# Reading an antibody interface with SUMO

The starting design is an antibody Fv that sits along a strand and a neighbouring helix of the small ubiquitin-related modifier, SUMO.

Target sequence: MSLSDFHSYKMEMGIHFKVKMTTPLKKLKKSYCQRQGVPVNSLRFLFEGQRIADNHTPEELGMEEEDVIEVYQEQIGGHSTV

Starting design: VH: QVQLQESGPGLVKPSETLSLTCTVSGFSVSKSSMHWVRQAPGKGLEWLGVILNPDIEAYNTPFTSRLTISVDTSKNQFSLKLSSVTAADTAVYYCAREIDKTLAHWGQGTLVTVSS VL: EIVLTQSPDFQSVTPKEKVTITCRASQSIGNGLHWYQQKPDQSPKLLIKHASELQSGIPSRFSGSGSGTDFTLTINSLEAEDAATYYCQQSPLLLLTFGQGTKLEIK

Predicted starting complex, target first:
């Protein structure tokens, strides 16, 4: 089983995250939110403009080395989305 | 009692791989965010990377292609491998435990010299 | 990347005097600024967290203040054992960065 790299360019420059291609991205989302001190449902994570579901893996999304995950806050007036 | 202790070879030849182990007691390495930080002689502190948990690692971008950090939960150990070293990698290497976004516990550090 | 610039780089100080060290961040970091002390041949030691919270076991002569971009470490009555290099560190970003250090020596 190999490790692969990709970045979250919009949220934090200068960092590469290494995540296995088979790891559910819920773990990355949860770890990032916990480190930032915010609820996991307060941020939305996008790959190529599409919201990343908790059970998606980099392999299932077709992610490659150096791909970018974009991170945004959920908007006012909305309920938390998963 | 919390303790962190770095170990590994003190001398590494250029182009080879630097390999270090941090042995931890008093807490579980798998339940902590563990960091590697280095300090070249007479210089400041340079952050290398972190394991946030056993599945998620983050690296300072310049080191991403050469640096691998890992955890061995059964031995309560946190490790570093830095490939293709040069004299610029000569430094004291520290492992450190994060608490509340600070590096609250540090090992004593180990000097690694890269020399022919 | 958040750059932390400390001032001064070096200061020769007299025991019992008040000493002030500053750290300036290149962008606002709220209270996410922490201070470490490093004595010669030792590892860094956490002194102040979240700009102003004294770490357990640290003498009360140390204090921190500031928010946003400008932060200060104060030693209110310097003791001889306080001769060391002091570093600031920011935490809002996962990319940890440190100031360049401020070295205090005893006159």

All structures and binding changes here are computed by a model, not measured. Binder residues carry HC (heavy chain) or LC (light chain), and unprefixed residues belong to SUMO. Numbering is sequential along each chain rather than by an antibody scheme.

CDR-H2 pairs with the target strand through backbone hydrogen bonds, HC Glu57 to Lys18 and HC Tyr59 to His16, and framework HC Thr61 continues the pairing at Gly14. HC Ile56, HC Ala58 and LC Leu94 cover hydrophobic residues between strand and helix. On the helix, HC Asp55 forms a salt bridge with Lys27, and HC Glu98 with Arg35. Each trial modifies the best design so far, the incumbent.

## The strand edge and the helix face

Trial 1 combines HC S33F in CDR-H1 with HC E57I in CDR-H2. The serine has no steady contact, and the glutamate pairs with Lys18 through its backbone. If these swaps are applied, predicted binding goes up, and both are carried forward.

HC Phe33 lies against Gln34 and Arg35, while HC Ile57 keeps the backbone bond and reaches Phe6. Nearby, HC Leu52 now meets Ser31. Added nonpolar contact plausibly helps, though neither swap can be credited alone.

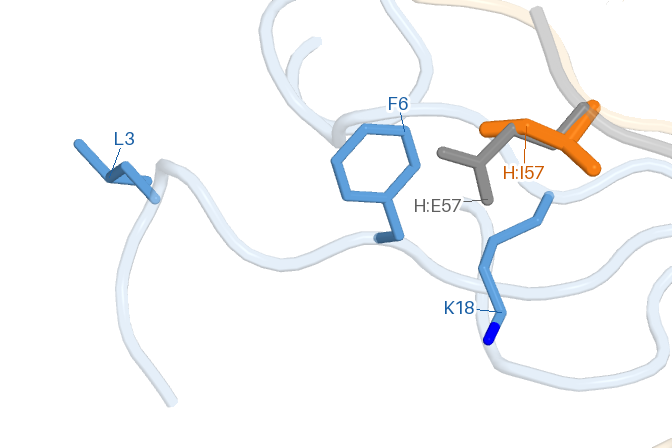
HC E57I beside target Phe6 and Lys18, with the old side chain gray, the new one orange and target residues blue. The close-ups each come from a single predicted structure, whose polar contacts are dashed; the discussion ignores those that don't recur across predictions.

Trial 2 makes HC N53Y and HC I56N in CDR-H2. The original asparagine hydrogen-bonds to Ser31, and the isoleucine rests on Lys27 and Leu28. This variant's affinity is estimated to be far lower than the incumbent's.

HC Tyr53 bonds to Ser31 through its backbone and also to Gln34. HC Asn56 still touches Leu28 and bonds to Ser31 and the Lys27 backbone. These hydrogen bonds may fail to repay the cost of burying a polar group at a hydrophobic site, or the tyrosine may be too bulky.

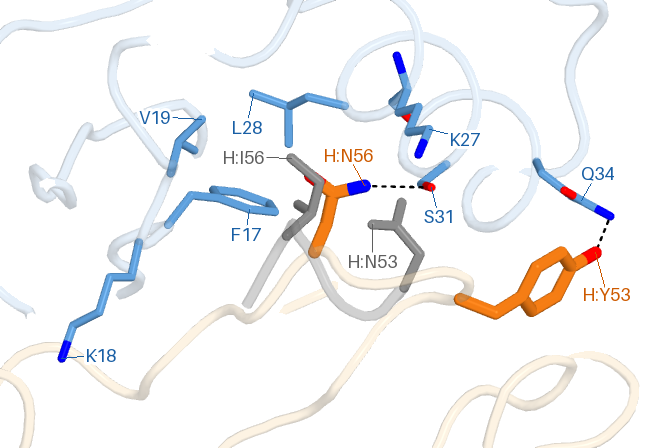
HC N53Y and HC I56N with target Lys27, Leu28, Ser31 and Gln34.

## CDR-L3 and the Arg35 salt bridge

Trial 3 is LC L95R in CDR-L3. The leucine contacts Gly14 and Ile15, and its backbone bonds to Glu12. The prediction flags this swap as probably indistinguishable from the incumbent, which stays.

LC Arg95 preserves those contacts and adds a bond to the Gly14 backbone, while HC Ile57 loses Phe6. Arginine's flexible hydrocarbon stem can apparently stand in for leucine.

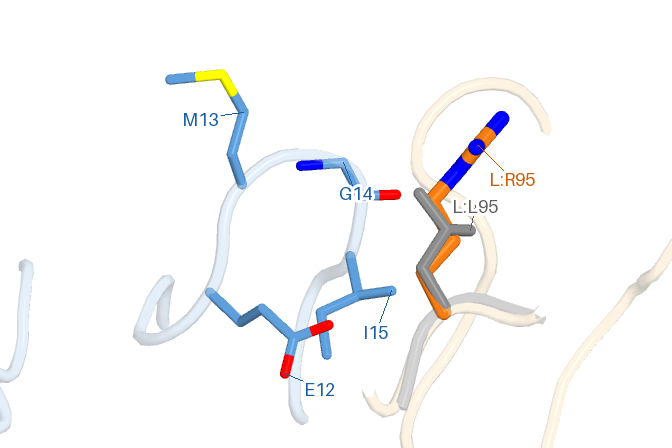
LC L95R beside target Glu12, Gly14 and Ile15.

Trial 4 pairs HC E98S in CDR-H3 with LC L95F. The glutamate holds Arg35 in a salt bridge, and the leucine covers Gly14 and Ile15. In a word, the predicted result is worse.

HC Ser98 makes no lasting contact, although HC Leu52 now touches Arg35. LC Phe95 keeps Glu12 and Ile15 but leaves Gly14. The missing salt bridge is a natural suspect, but this pair cannot separate the two swaps.

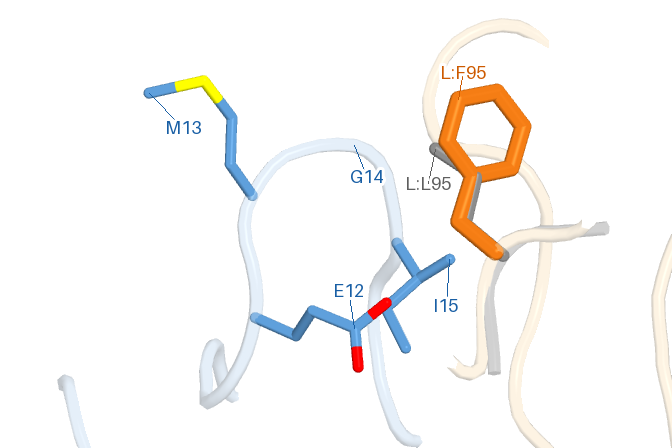
LC L95F with target Glu12, Met13, Gly14 and Ile15.

Trial 5 makes LC L95F alone, replacing the same leucine over Gly14 and Ile15. With this swap, modelled binding weakens.

The ring touches only Ile15. Elsewhere, framework HC Trp47 loses Ile15, HC Thr61 loses its backbone pairing with Gly14, and HC Ile57 loses Phe6. A rigid ring seems to disturb a corner that accommodates flexible side chains. Since this swap suffices for a loss, the cost of HC E98S remains unknown.

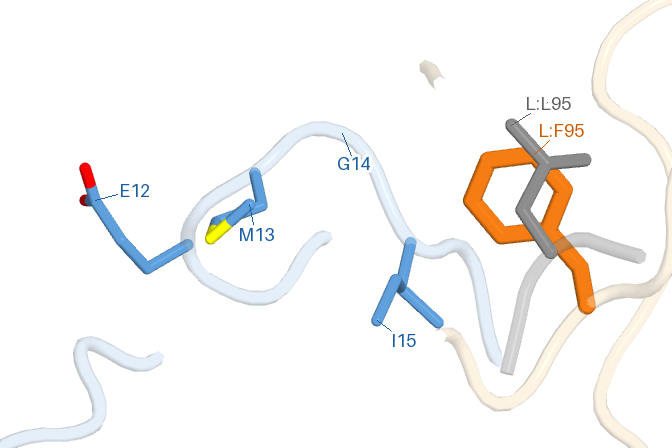
LC L95F against the target stretch from Glu12 to Ile15.

## Side chains along the strand and around Arg35

Trial 6 is HC Y59N in CDR-H2. Besides its backbone pairing with His16, the tyrosine lies against His16 and Lys18 and hydrogen-bonds to Ser8. Per the model, the swap probably boosts affinity, and it joins the incumbent.

HC Asn59 retains only the backbone pairing, so the contacts do not explain the gain. One possibility is that the strands settle together more easily without the large ring.

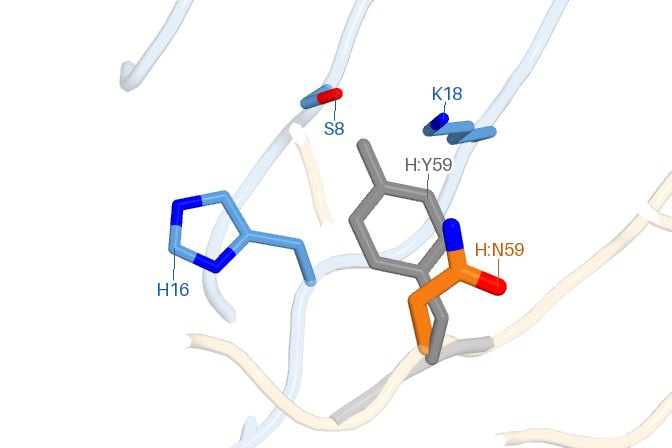
HC Y59N with target Ser8, His16 and Lys18.

Trial 7 is HC I57Y, where the isoleucine touches Phe6 and pairs with the Lys18 backbone. If this swap is applied, binding is expected to stay flat, so the isoleucine remains.

HC Tyr57 keeps both interactions and also leans on Lys18, which loses its bond to the HC Leu67 backbone. Either an aliphatic or an aromatic side chain appears able to cover Phe6.

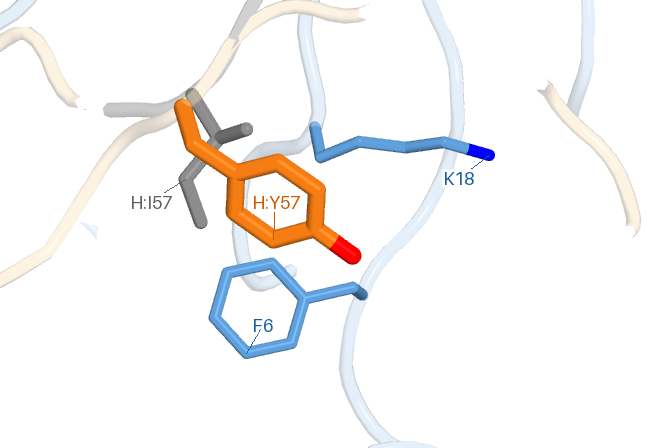
HC I57Y beside target Phe6 and Lys18.

Trial 8 is HC F33L, replacing the ring that lies on Gln34 and Arg35. The variant's estimated affinity is close to the incumbent's, and the phenylalanine stays.

HC Leu33 only grazes Arg35. The ring's contacts therefore seem dispensable, which hints, without proving it, that HC E57I matters more in trial 1.

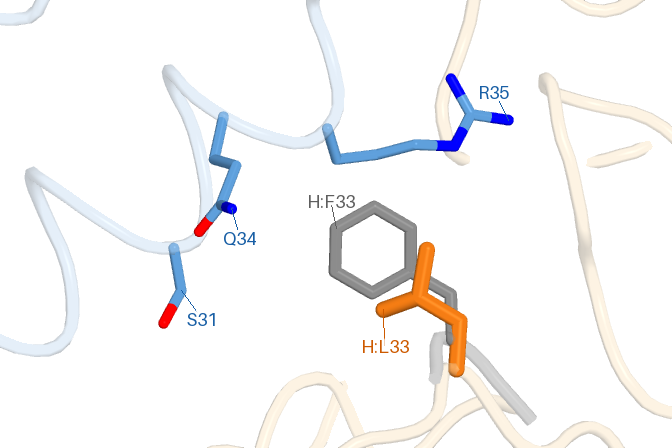
HC F33L with target Ser31, Gln34 and Arg35.

Trial 9 repeats LC L95R, now with HC Asn59 present. The leucine still contacts Glu12, Gly14 and Ile15. The model flags the variant as probably no different in binding, and it is not adopted.

The arginine keeps all three contacts, this time without the extra bond to Gly14. That suggests the bond counts for little in trial 3.

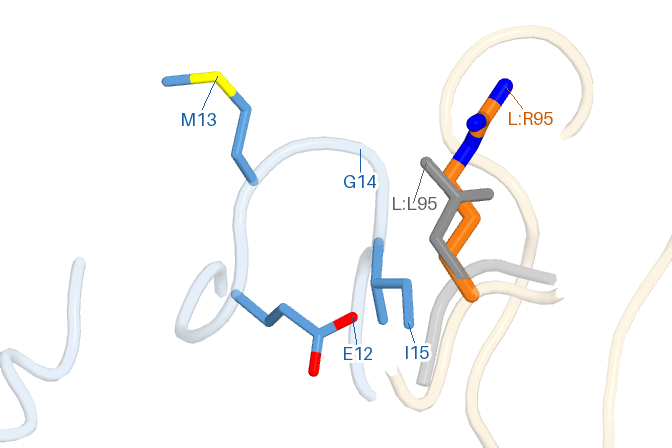
LC L95R near target Glu12, Gly14 and Ile15.

Trial 10 combines HC I57D with HC K101Y in CDR-H3. The isoleucine covers Phe6. The lysine lies against Gln36 and the similarly charged Arg35, and bonds to the Gln36 backbone. The one-word summary of the prediction is worse.

HC Asp57 keeps its backbone pairing but loses Phe6, and HC Tyr101 touches only Arg35. CDR-L3 also gives up contacts with Glu12 and Gln36. Any relief of charge repulsion is apparently outweighed, though either swap could be responsible.

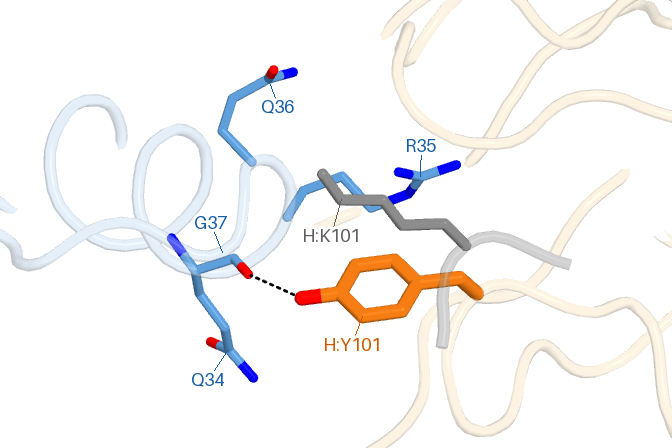
HC K101Y with target Gln34, Arg35 and Gln36.

## The surface around Phe17

Trial 11 makes HC F33W and HC A58D. The phenylalanine contacts Gln34 and Arg35, and the CDR-H2 alanine sits against Phe17. With these swaps, predicted binding weakens sharply.

The model cannot place this variant reliably, so there are no new contacts to interpret. On chemical grounds, burying a carboxylate against Phe17 should be costly, and the larger tryptophan might also crowd the helix.

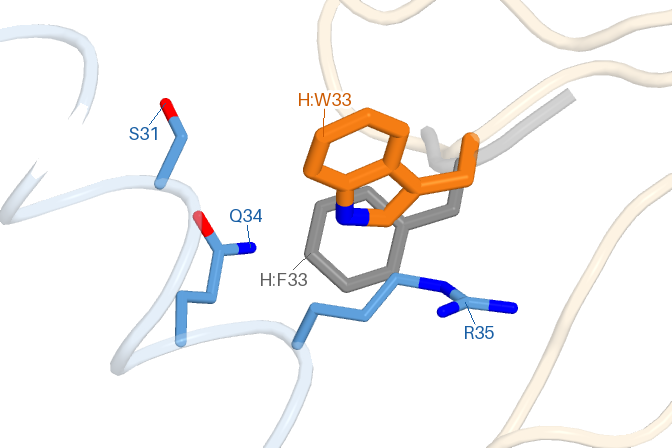
HC F33W with target Ser31, Gln34 and Arg35.

Trial 12 pairs HC A58S with LC L94Y. Both original residues touch Phe17, and the CDR-L3 leucine also contacts Ile15, Arg35 and, through its backbone, Glu12. Per the model, the pair probably lowers affinity by a wide margin.

HC Ser58 stays on Phe17 and bonds to the His16 backbone, but LC Tyr94 retains only Ile15. Strand pairing breaks at HC Asn59 and HC Thr61, while HC Asp55 gains bonds to Lys20. This suggests that added bulk or polarity near Phe17 shifts the binder along its paired edge.

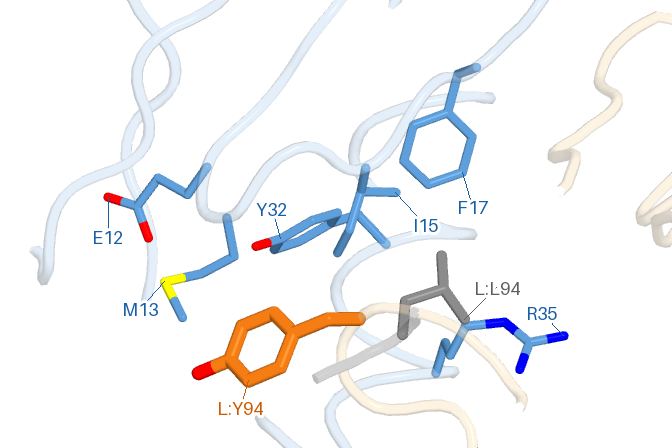
LC L94Y among target Ile15, Phe17, Tyr32 and Arg35.

Trial 13 combines HC N53F with LC L94I. The asparagine bonds to Ser31, and the leucine nestles among Ile15, Phe17 and Arg35. If both swaps are applied, computed binding goes down.

LC Ile94 preserves the leucine's contacts and adds Tyr32. HC Phe53 trades the Ser31 bond for contact with Lys27, and HC Leu52 also loses Ser31. The ring looks the likelier cause, echoing trial 2, although neither trial isolates it.

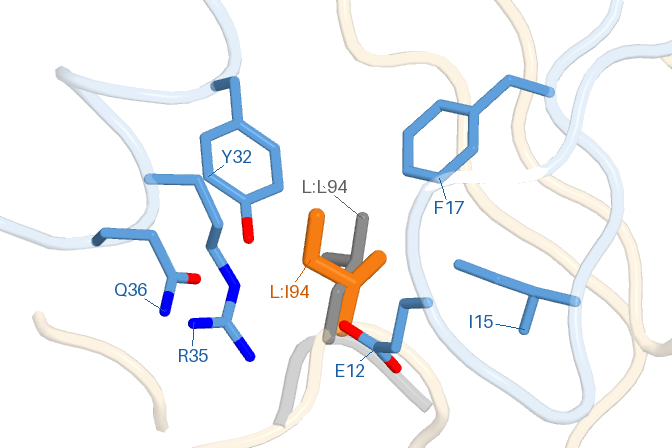
LC L94I among target Ile15, Phe17, Tyr32 and Arg35.

## CDR-H2 between Lys18 and Lys27

Trial 14 makes HC N59S and LC L93V. The asparagine pairs with the His16 backbone, while the CDR-L3 leucine touches Glu12 and bonds through its backbone to Arg35. In a word, the prediction is neutral, and neither swap is kept.

HC Ser59 maintains the pairing, as one might expect of a backbone interaction. LC Val93 only brushes its two neighbours, and LC Leu95 loses its Glu12 bond, so these particular contacts seem to contribute little.

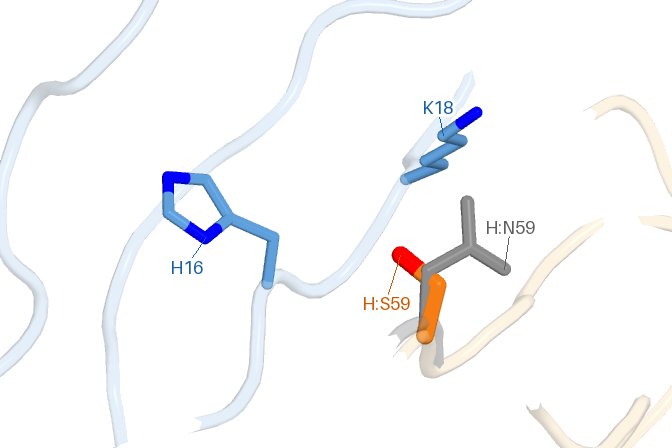
HC N59S beside target His16 and Lys18.

Trial 15 combines HC N53D with HC I56V. The asparagine bonds to Ser31, and the isoleucine contacts Val19, Lys27 and Leu28. The model flags this pair as probably tighter than the incumbent, and both swaps are carried forward.

HC Asp53 makes only glancing contact with Lys27 and Ser31. HC Val56 keeps Lys27 and Leu28, and LC Leu94 gains Tyr32. The contacts offer no clear explanation. The new negative charge may attract Lys27 at a distance, or the smaller, still hydrophobic valine may allow closer seating.

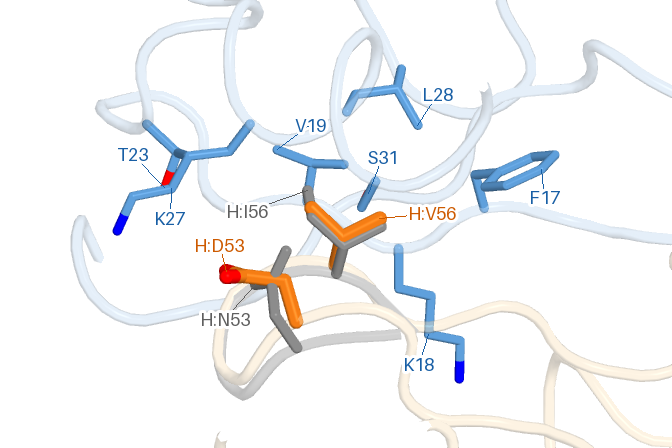
HC N53D and HC I56V with target Val19, Lys27, Leu28 and Ser31.

Trial 16 makes HC L52I and HC D55Y in CDR-H2. The leucine touches Ser31 and Arg35, and the aspartate forms the salt bridge with Lys27. With this pair, modelled binding weakens greatly.

HC Tyr55 still touches Lys27 but cannot match its charge, and HC Ile52 loses Arg35. Packing from HC Lys101 to Gln36 and from LC Leu94 to Tyr32 also disappears. The lost salt bridge is a plausible cause, though isoleucine's different branching may contribute.

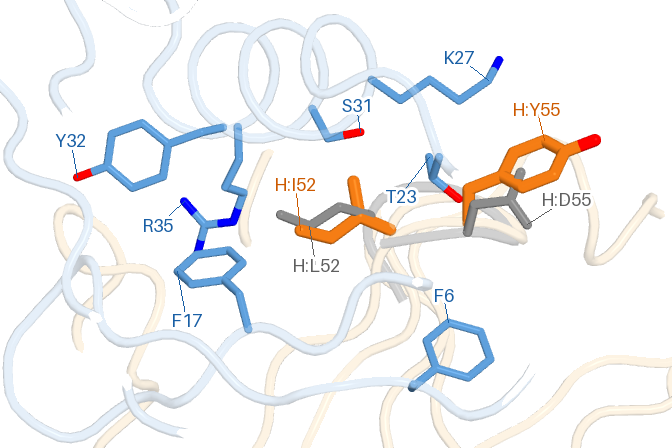
HC L52I and HC D55Y with target Lys27, Ser31, Tyr32 and Arg35.

Trial 17 is HC N59D. In this incumbent, the asparagine pairs with His16 and touches Lys18. Per the model, the swap probably leaves affinity unchanged, so the asparagine stays.

HC Asp59 keeps the pairing and forms a salt bridge with Lys18, while HC Leu52 loses Ser31 and LC Leu95 loses Glu12. The new bridge may merely offset those losses and the cost of shedding water.

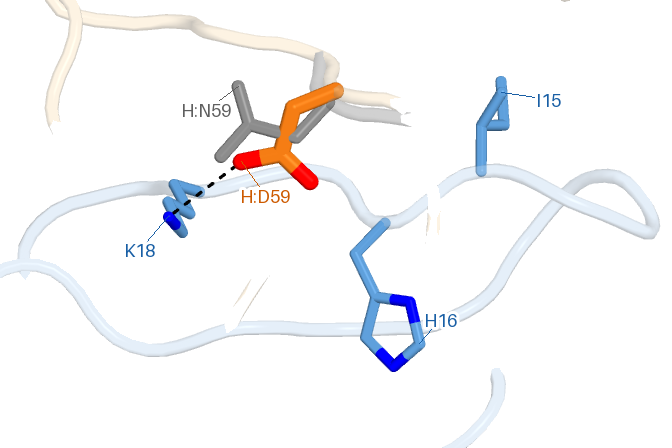
HC N59D with target Ile15, His16 and Lys18.

## The whole interface

The best design is the incumbent from trial 15, carrying HC S33F, N53D, I56V, E57I and Y59N with an unchanged LC. It is predicted to bind far better than the start, and its interface is modelled with confidence.

Final design: VH: QVQLQESGPGLVKPSETLSLTCTVSGFSVSKSFMHWVRQAPGKGLEWLGVILDPDVIANNTPFTSRLTISVDTSKNQFSLKLSSVTAADTAVYYCAREIDKTLAHWGQGTLVTVSS VL: EIVLTQSPDFQSVTPKEKVTITCRASQSIGNGLHWYQQKPDQSPKLLIKHASELQSGIPSRFSGSGSGTDFTLTINSLEAEDAATYYCQQSPLLLLTFGQGTKLEIK

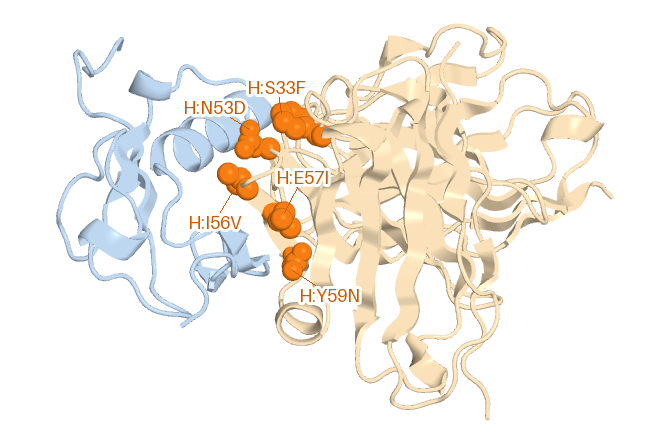
The final complex, with the target pale blue, the binder pale orange and side chains that differ from the start as orange spheres.

The predictions favor a binder that pairs its backbone with SUMO's strand edge through HC positions 57, 59 and 61. HC 57 does well with isoleucine or tyrosine reaching Phe6, and HC 59 with a small polar residue in place of tyrosine. Between strand and helix, the favored side chains are compact and hydrophobic: valine at HC 56, alanine at HC 58 and leucine at LC 94.

Along the basic helix, the best design presents acids, with HC Asp55 and nearby HC Asp53 facing Lys27 and HC Glu98 facing Arg35, although none is tested alone. HC 33 accepts phenylalanine or leucine, and LC 95 accepts leucine or arginine.

The clearest swap to avoid is phenylalanine at LC 95. Paired swaps also argue against polar residues at HC 56 and 58, acids at HC 57, and aromatic rings at HC 53, HC 55, HC 101 and LC 94. Overall, the predictions favor preserving strand pairing and hydrophobic fit over adding side-chain hydrogen bonds or bulk.